The target, an ACT domain-containing protein from Acuticoccus sediminis: MNIIRFLSQDPTDDVMKVLGCLRRMNFALHDLTVTPGGGGRFRVRLEYEPDGILSADTFVARVATFHGIESVAASVVGSEEATLVAAPACGMAATARGAARGG

The starting binder, a nanobody: QVQLVETGGGLVQAGGSLRLSCVASGGTLSNYNVGWFRQAPGKERDFVAGILADDGSTYYQDSVKGRFTISRDNAKNTVYLQMNSLKPEDTAVYYCKARKASPDIFERGPLVWGRGTLVTVSS

In silico complex, binder last:
Amino acid sequence: MNIIRFLSQDPTDDVMKVLGCLRRMNFALHDLTVTPGGGGRFRVRLEYEPDGILSADTFVARVATFHGIESVAASVVGSEEATLVAAPACGMAATARGAARGG
Amino acid sequence: QVQLVETGGGLVQAGGSLRLSCVASGGTLSNYNVGWFRQAPGKERDFVAGILADDGSTYYQDSVKGRFTISRDNAKNTVYLQMNSLKPEDTAVYYCKARKASPDIFERGPLVWGRGTLVTVSS
């Protein structure tokens, strides 16, 4: 199970864009959580499964390019890395290894 | 359930071209995301190229960008991989893989593999 997290000041629009991307890639949504994060920002968390054609890294990279989406972080459910991972610094784009790097 | 058969593999000299075909039977590919994967001897299967059903967006492994082109012909129920400027490192068994789009965002459709076609690029 893969996780993507991000911050959003306009979660209605940003969540719709992310879910549209998820649907085009035919990834399965397992859970979606939006909670207030203070300072006019919302914390968004998705649990999903990739379709086995495109990778989770490809999806994360696409989401990181959306205007208004901040602090994109990716992890897996139940991983020690997921428990210890700090969100990337603001303004850092998640770099997918693309289709070439681990599809 | 859809069944996939790859054709068009063979022996080719470096710098040459081949076109692989992934032909579907038992259903239509028009609502499937389709990818080409390859497996060199002693290595894992690696992603090569993919094409989405919804909007036709394409994705490529960096090492093949500009040389390979994935395309879809729904009338022929076929997905192609045009491989140009072939190199010895492109030698592998090439597999077609497809995932049926699901109207339910909470679930994934069926996943199918083809049986593979061998591409050998001699120097």

The site comprised a target helix ending in Arg23, Arg24 and Met25, the stretch from Asn26 to Leu29, and a region from Glu49 to Arg62 whose loop presented hydrophobic Ile53 and Leu54. The nanobody met it with its three binding loops, CDR1 to CDR3, and part of its framework. Numbering ran sequentially along each chain, without an antibody scheme. All structures and binding outcomes were computed predictions, untested by experiment. Each mutant was built on, and compared with, the incumbent, the best design so far.

## Mutant 1: position 52

Leucine 52 in CDR2, which lay against the target's Arg24, Met25 and Leu54, was changed to methionine. Predicted binding dropped, and leucine stayed. The mutant could not be placed reliably on the target, so it was only an inference that branched leucine fitted this patch better than a longer, more flexible chain.

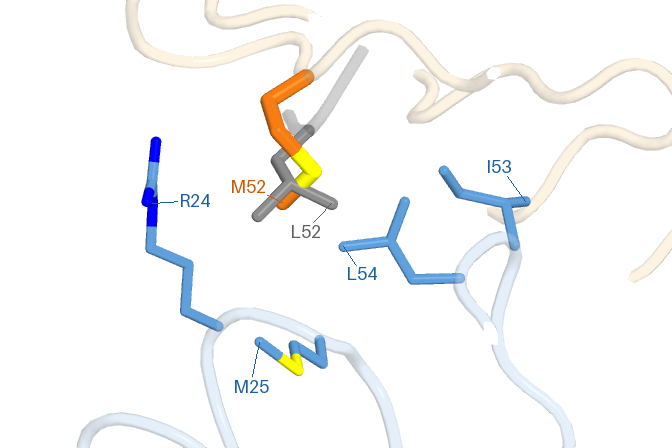
Leucine 52 to methionine, with the old side chain gray, the new one orange, and target Arg24, Met25, Ile53 and Leu54 blue. These views use one predicted model apiece and draw its polar contacts as dashes; only those that persist from model to model count as bonds in the text.

## Mutant 2: position 105

Isoleucine 105 in CDR3 was changed to tyrosine. It had touched target Leu22 and shared a backbone hydrogen bond with target Leu29. Relative to the incumbent, the mutant was predicted to bind worse and was set aside. Tyr105 found no lasting partner, although binder Asn33 and Phe47 gained contacts elsewhere. The aromatic ring was perhaps too bulky to let the two backbones pair.

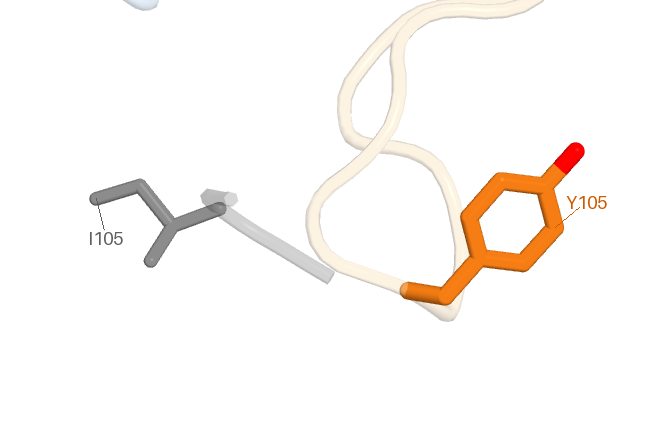
Isoleucine 105 to tyrosine, with the old binder laid onto the new pose and no target residue near enough to draw.

## Mutant 3: positions 52 and 108

Leucine 52 was changed to tyrosine, and arginine 108 to glycine. Leu52 had covered the patch around target Met25, while Arg108 in CDR3 had touched target Ala28, formed a salt bridge with Glu49 and bonded to the Pro50 backbone. Computed affinity moved sharply downward, and neither replacement was kept. No dependable complex emerged. Crowding at 52 or loss of the arginine's polar contacts could have been responsible.

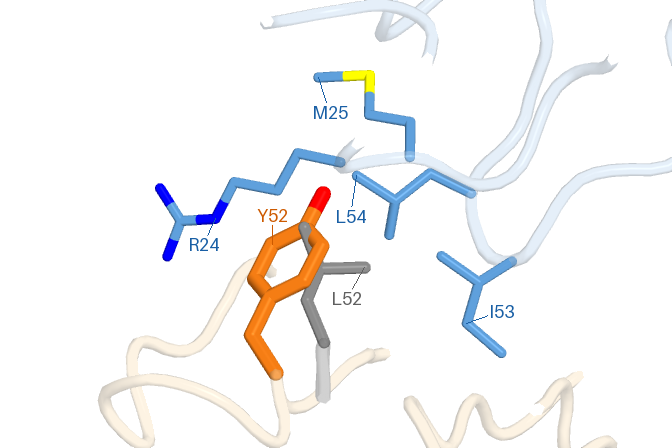
Leucine 52 to tyrosine, beside target Arg24, Met25, Ile53 and Leu54.

## Mutant 4: positions 100 and 102

In CDR3, lysine 100 was changed to tyrosine and serine 102 to threonine. Both had hydrogen-bonded to target Asn26 through their backbones. Predicted binding dropped steeply, and the incumbent stood. The mutant's placement was uncertain. Side chains influence the shapes a backbone can adopt, so either replacement might have bent the loop away from Asn26.

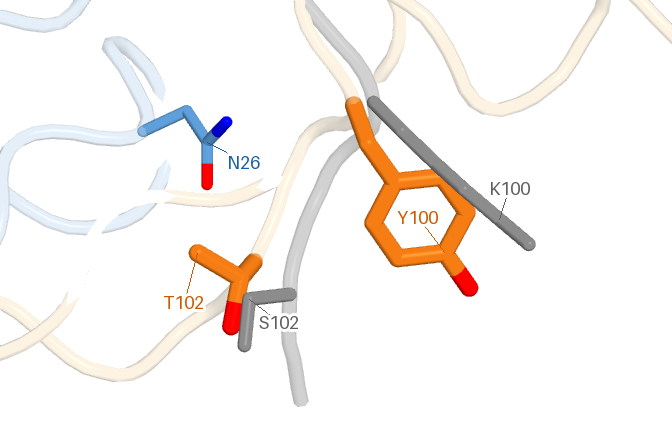
Lysine 100 to tyrosine and serine 102 to threonine, laid onto the earlier pose near target Asn26.

## Mutant 5: position 54

Aspartate 54 in CDR2, which rested against target Arg24, was changed to serine. The mutant was predicted to bind better and became the incumbent. Ser54 kept that contact and added a hydrogen bond to the Arg24 backbone, while binder Asn33 settled against target Ile53. Aspartate had formed no salt bridge with the arginine, and a neutral polar group probably suited the spot better.

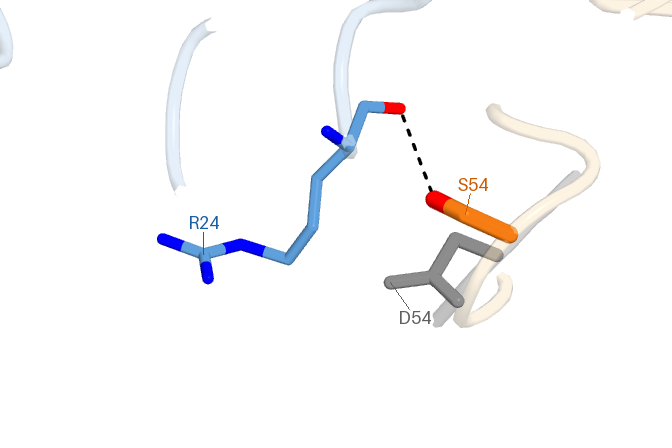
Aspartate 54 to serine, beside target Arg24.

## Mutant 6: position 54

Serine 54, which touched target Arg24 and bonded to its backbone, was changed to glycine. Modelled affinity moved downward, so serine was retained. Gly54 made no persistent contact with the target. Removing the side chain probably gave up useful contact and loosened the loop.

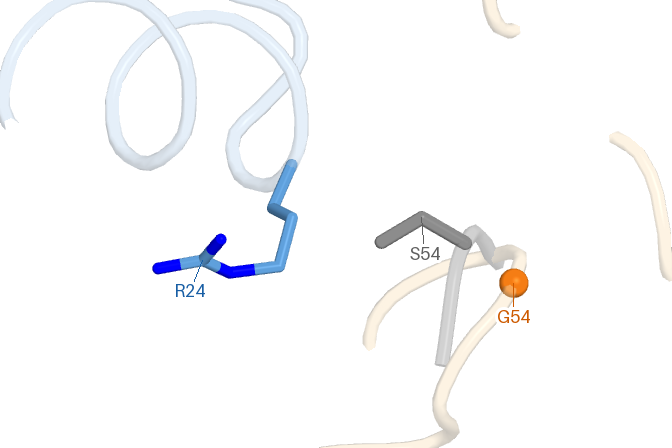
Serine 54 to glycine, beside target Arg24.

## Mutant 7: positions 102 and 106

Serine 102 was changed to glycine, and phenylalanine 106 to tyrosine. These CDR3 residues had bonded to target Asn26 and leaned on target Leu29, respectively. Predicted binding dropped greatly, and the pair was discarded. Gly102 only grazed target Arg23 and Asn26, and Tyr106 hardly reached Leu29. Binder Asn33, Ile105 and Arg108 lost hydrogen bonds to the target backbone, though Arg108 gained a salt bridge with Asp51. The interface seemed to have shifted broadly, but this mutant alone could not show which replacement was responsible.

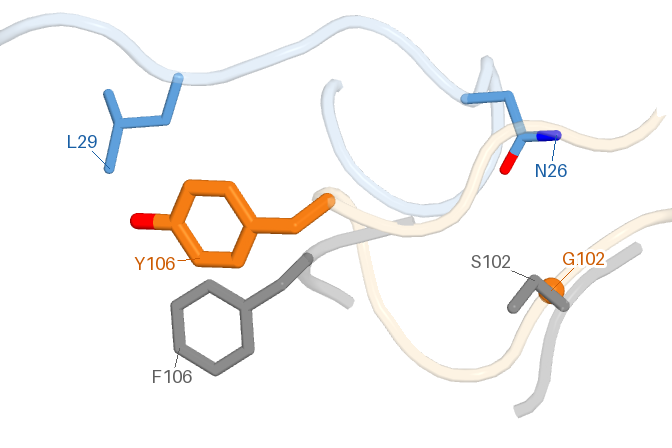
Serine 102 to glycine and phenylalanine 106 to tyrosine near target Asn26 and Leu29, with the old binder laid onto the new pose.

## Mutant 8: positions 35 and 97

Glycine 35 in CDR1 was changed to lysine, and lysine 97 in CDR3 to tyrosine. Gly35 had just brushed target Ile53, whereas Lys97 had pressed against it and bonded to the target's Gly52 backbone. The mutant was expected to bind far worse than the incumbent and was dropped. It had no trustworthy bound arrangement. Either replacement might have crowded the space that received Ile53.

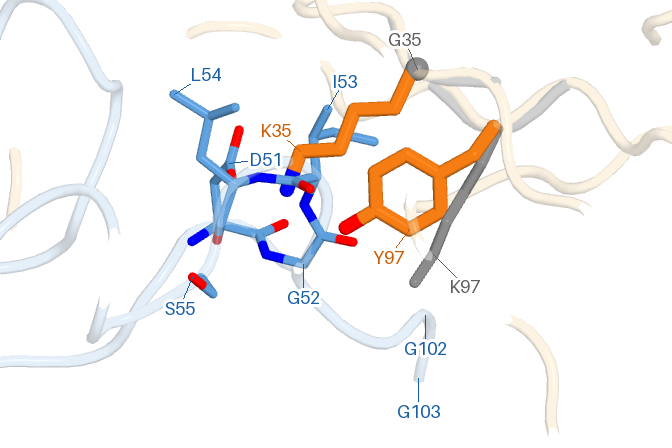
Glycine 35 to lysine and lysine 97 to tyrosine, laid onto the earlier pose near target Asp51, Gly52, Ile53 and Leu54.

## Mutant 9: position 54

Serine 54, the hydrogen-bonding neighbour of target Arg24, was changed to phenylalanine. Predicted affinity moved downward, and serine again remained. The ring lay against Arg24 without the hydrogen bond, while binder Leu52 and Leu111 gained contact with target Arg24 and Gly52, respectively. Extra nonpolar contact apparently did not make up for losing a polar side chain.

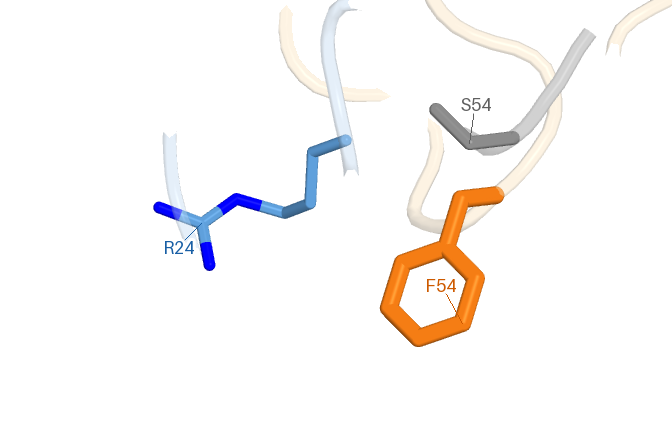
Serine 54 to phenylalanine, beside target Arg24.

## Mutant 10: position 102

Serine 102, whose backbone bonded to target Asn26, was changed to glycine, this time alone. Predicted binding rose, giving an incumbent with Ser54 and Gly102. The glycine backbone bonded to both Arg23 and Asn26 of the target. Binder Asp104 added a backbone bond to Arg23, and Ile105 reached target Leu19. Glycine's conformational freedom probably let the loop settle closer to the helix. The result also implicated Tyr106 in the decline of mutant 7, at least alongside Gly102.

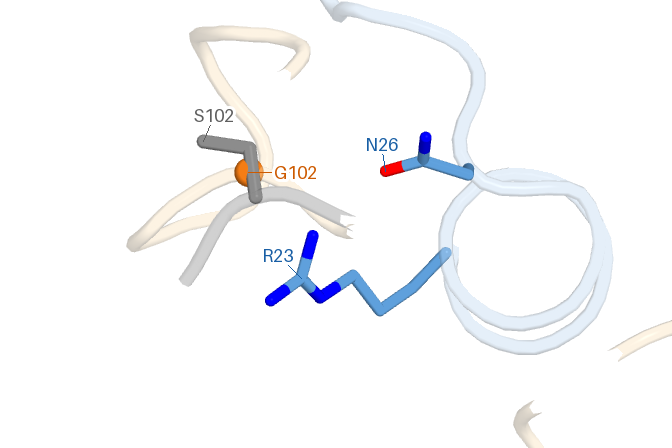
Serine 102 to glycine, beside target Arg23 and Asn26.

## Mutant 11: positions 59 and 101

Tyrosine 59 in CDR2 was changed to aspartate, and alanine 101 in CDR3 to glutamine. Tyr59 had contacted the target's Leu54, Thr58 and Gly102, while Ala101 had scarcely met target Asn26. The mutant was predicted to bind better, and both replacements joined the incumbent.

Asp59 stayed against target Leu54 and Thr58 and hydrogen-bonded to the latter, while Gln101 lay along target Arg23 and Asn26. Binder Ser57 and the backbone of binder Thr58 gained bonds to target Arg62. Better polar pairing in CDR2, glutamine's longer reach, or both could have explained the gain.

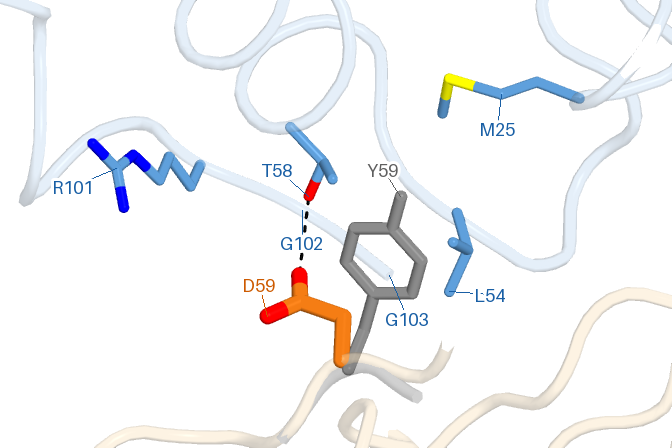
Tyrosine 59 to aspartate, among target residues including Met25, Leu54, Thr58 and Gly102.

## Mutant 12: positions 34 and 35

In CDR1, valine 34 was changed to aspartate and glycine 35 to isoleucine. Each had made only glancing contact with target Ile53. Computed affinity moved far downward, and neither was kept. No convincing binding arrangement was found. Position 34 usually faces the nanobody core, where a charge is costly, and bulk at 35 might have obstructed Ile53.

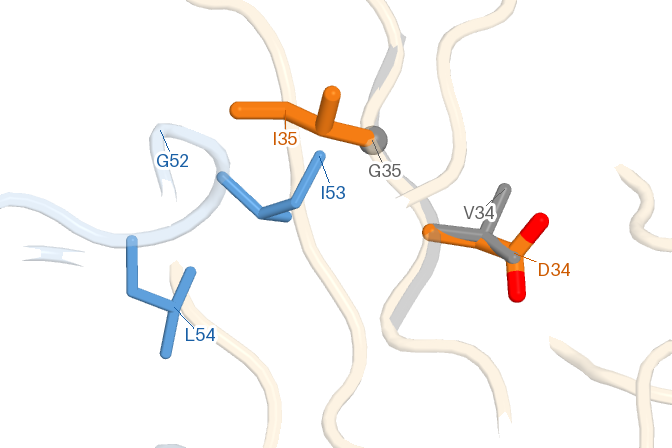
Valine 34 to aspartate and glycine 35 to isoleucine, laid onto the earlier pose near target Gly52, Ile53 and Leu54.

## Mutant 13: position 105

Isoleucine 105, now touching target Leu19, Leu22 and Arg23 and paired with the Leu29 backbone, was changed to leucine. Predicted binding stayed about level, so the incumbent was retained. Leu105 kept the backbone bond and the Arg23 contact but lost the two leucines, and binder Gln101 parted from Arg23. An aliphatic side chain that preserved backbone pairing apparently sufficed.

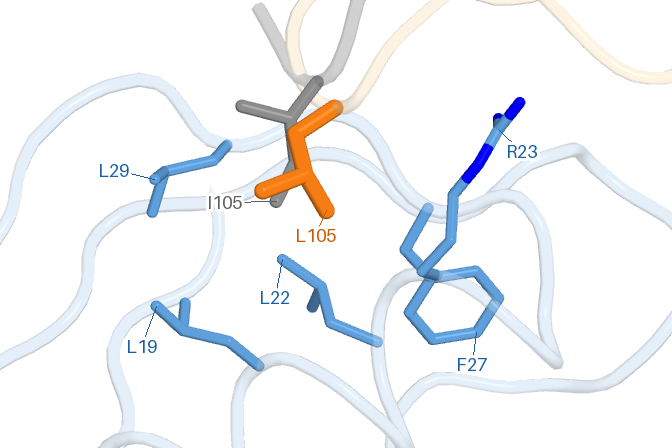
Isoleucine 105 to leucine, among target Leu19, Leu22, Arg23, Phe27 and Leu29.

## Mutant 14: positions 100 and 102

Lysine 100 was changed to histidine, and glycine 102 to leucine. Both backbones had bonded to target Asn26, and the glycine's also to Arg23. The mutant was predicted to bind far worse and was discarded. Those bonds vanished, leaving His100 skimming Asn26 and Leu102 resting on Arg23. New polar contacts from binder Arg108 did not compensate. Leucine may have disfavoured the turn that glycine allowed, though histidine could also have contributed.

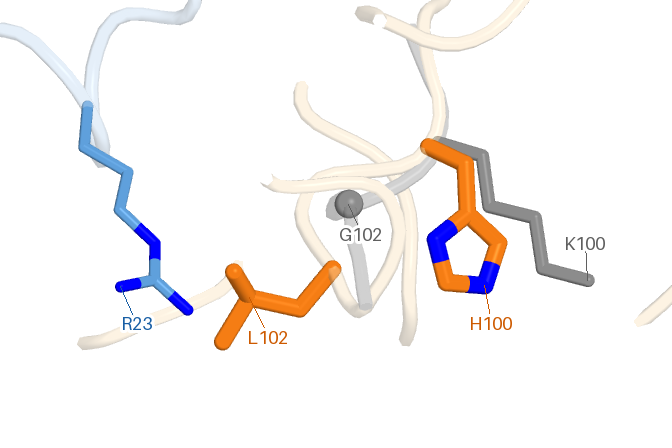
Lysine 100 to histidine and glycine 102 to leucine near target Arg23, with the old binder laid onto the new pose.

## Mutant 15: position 99

Arginine 99 in CDR3 was changed to threonine. It had lain against target Asp51 and Ile53 and bonded to the Asp51 backbone. Modelled affinity moved steeply downward, and arginine stayed. Thr99 kept Ile53 and bonded to target Asn26, but lost Asp51. Binder Asn33 traded its bonds to target Met25 and Asp51 for one to Arg24, and Ser54 lost its own bond to Arg24. Arginine's long reach probably helped align the surrounding network.

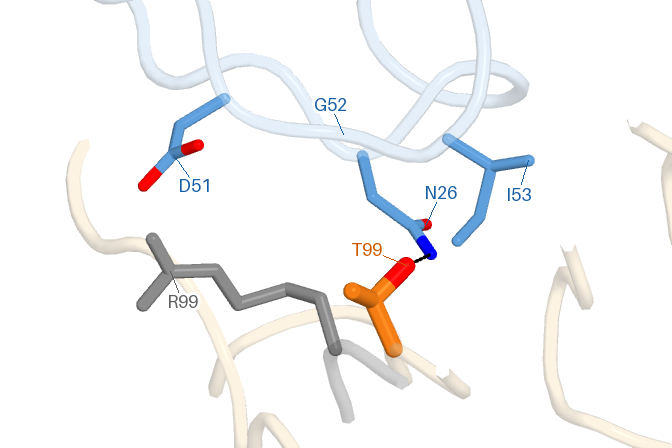
Arginine 99 to threonine, beside target Asn26, Asp51, Gly52 and Ile53.

## Mutant 16: position 54

Serine 54, still touching target Arg24 and bonded to its backbone, was changed to glutamine. Predicted binding stayed roughly level, and serine was carried forward. Gln54 touched Arg24 without the hydrogen bond, and binder Asp55 also came to rest against that arginine. The bond therefore seemed dispensable when another neutral polar residue held the position.

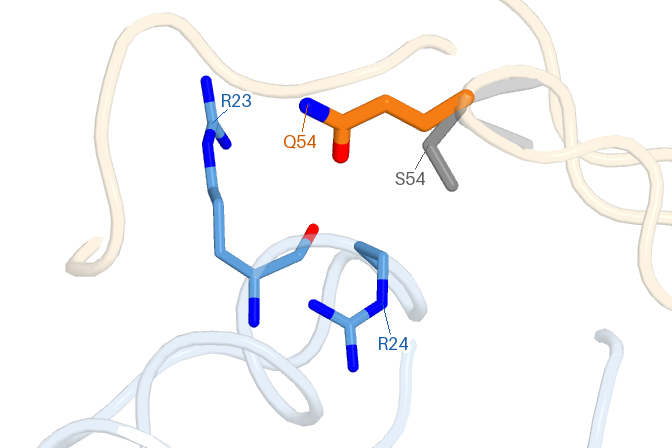
Serine 54 to glutamine, beside target Arg23 and Arg24.

## Mutant 17: position 111

Leucine 111 in CDR3, which had no consistent contact with the target, was changed to proline. The mutant was expected to bind far worse than the incumbent and was not kept. Pro111 also stayed clear of the target, yet binder Asn33 and Ser54 lost the same bonds as in mutant 15, even as Arg99 gained a salt bridge with target Asp51. Proline's constrained backbone may have reshaped the base of CDR3 and disturbed the interface indirectly.

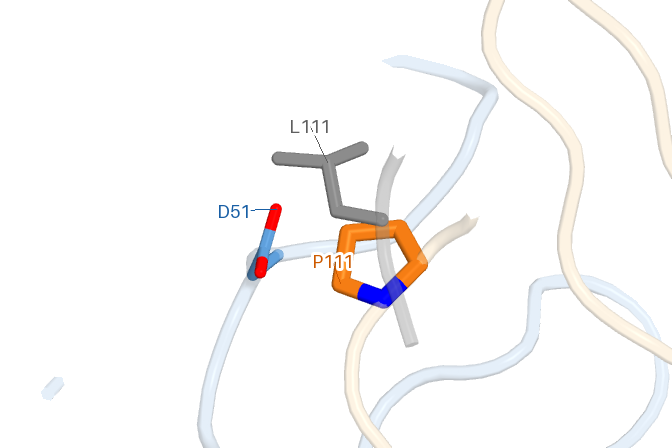
Leucine 111 to proline, with target Asp51.

## The resulting design

The best design came from mutant 11 and carried aspartate 54 to serine, tyrosine 59 to aspartate, alanine 101 to glutamine and serine 102 to glycine. It was predicted to bind far better than the start, with a confidently modelled interface.

Its sequence: QVQLVETGGGLVQAGGSLRLSCVASGGTLSNYNVGWFRQAPGKERDFVAGILASDGSTDYQDSVKGRFTISRDNAKNTVYLQMNSLKPEDTAVYYCKARKQGPDIFERGPLVWGRGTLVTVSS

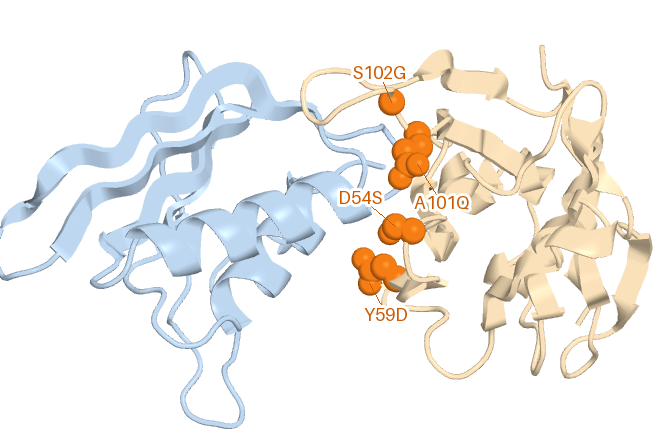
The final complex, with the target pale blue, the binder pale orange and the side chains that differed from the start as orange spheres.

## What the predictions favoured

In CDR3, the predictions favoured a backbone able to hydrogen-bond with target Arg23, Asn26 and Leu29, with glycine at 102, isoleucine or leucine at 105 and phenylalanine at 106. The long, basic binder residues Lys97, Arg99 and Arg108 reached the target backbone from Pro50 to Gly52. Binder Phe47 and Leu52 supplied hydrophobic cover for target Leu54, and binder Asn33 linked target Met25 and Asp51. Binder position 54 did best with a neutral polar side chain, and Asp59 and Gln101 were favoured as a pair.

The predictions disfavoured methionine at binder position 52, glycine or phenylalanine at 54, threonine at 99, tyrosine at 105 or 106, and proline at 111. Bulk at 35 or 102, charge at 34, rings at 52, 97 or 100, and glycine at 108 also looked risky, although each was tried only alongside another replacement.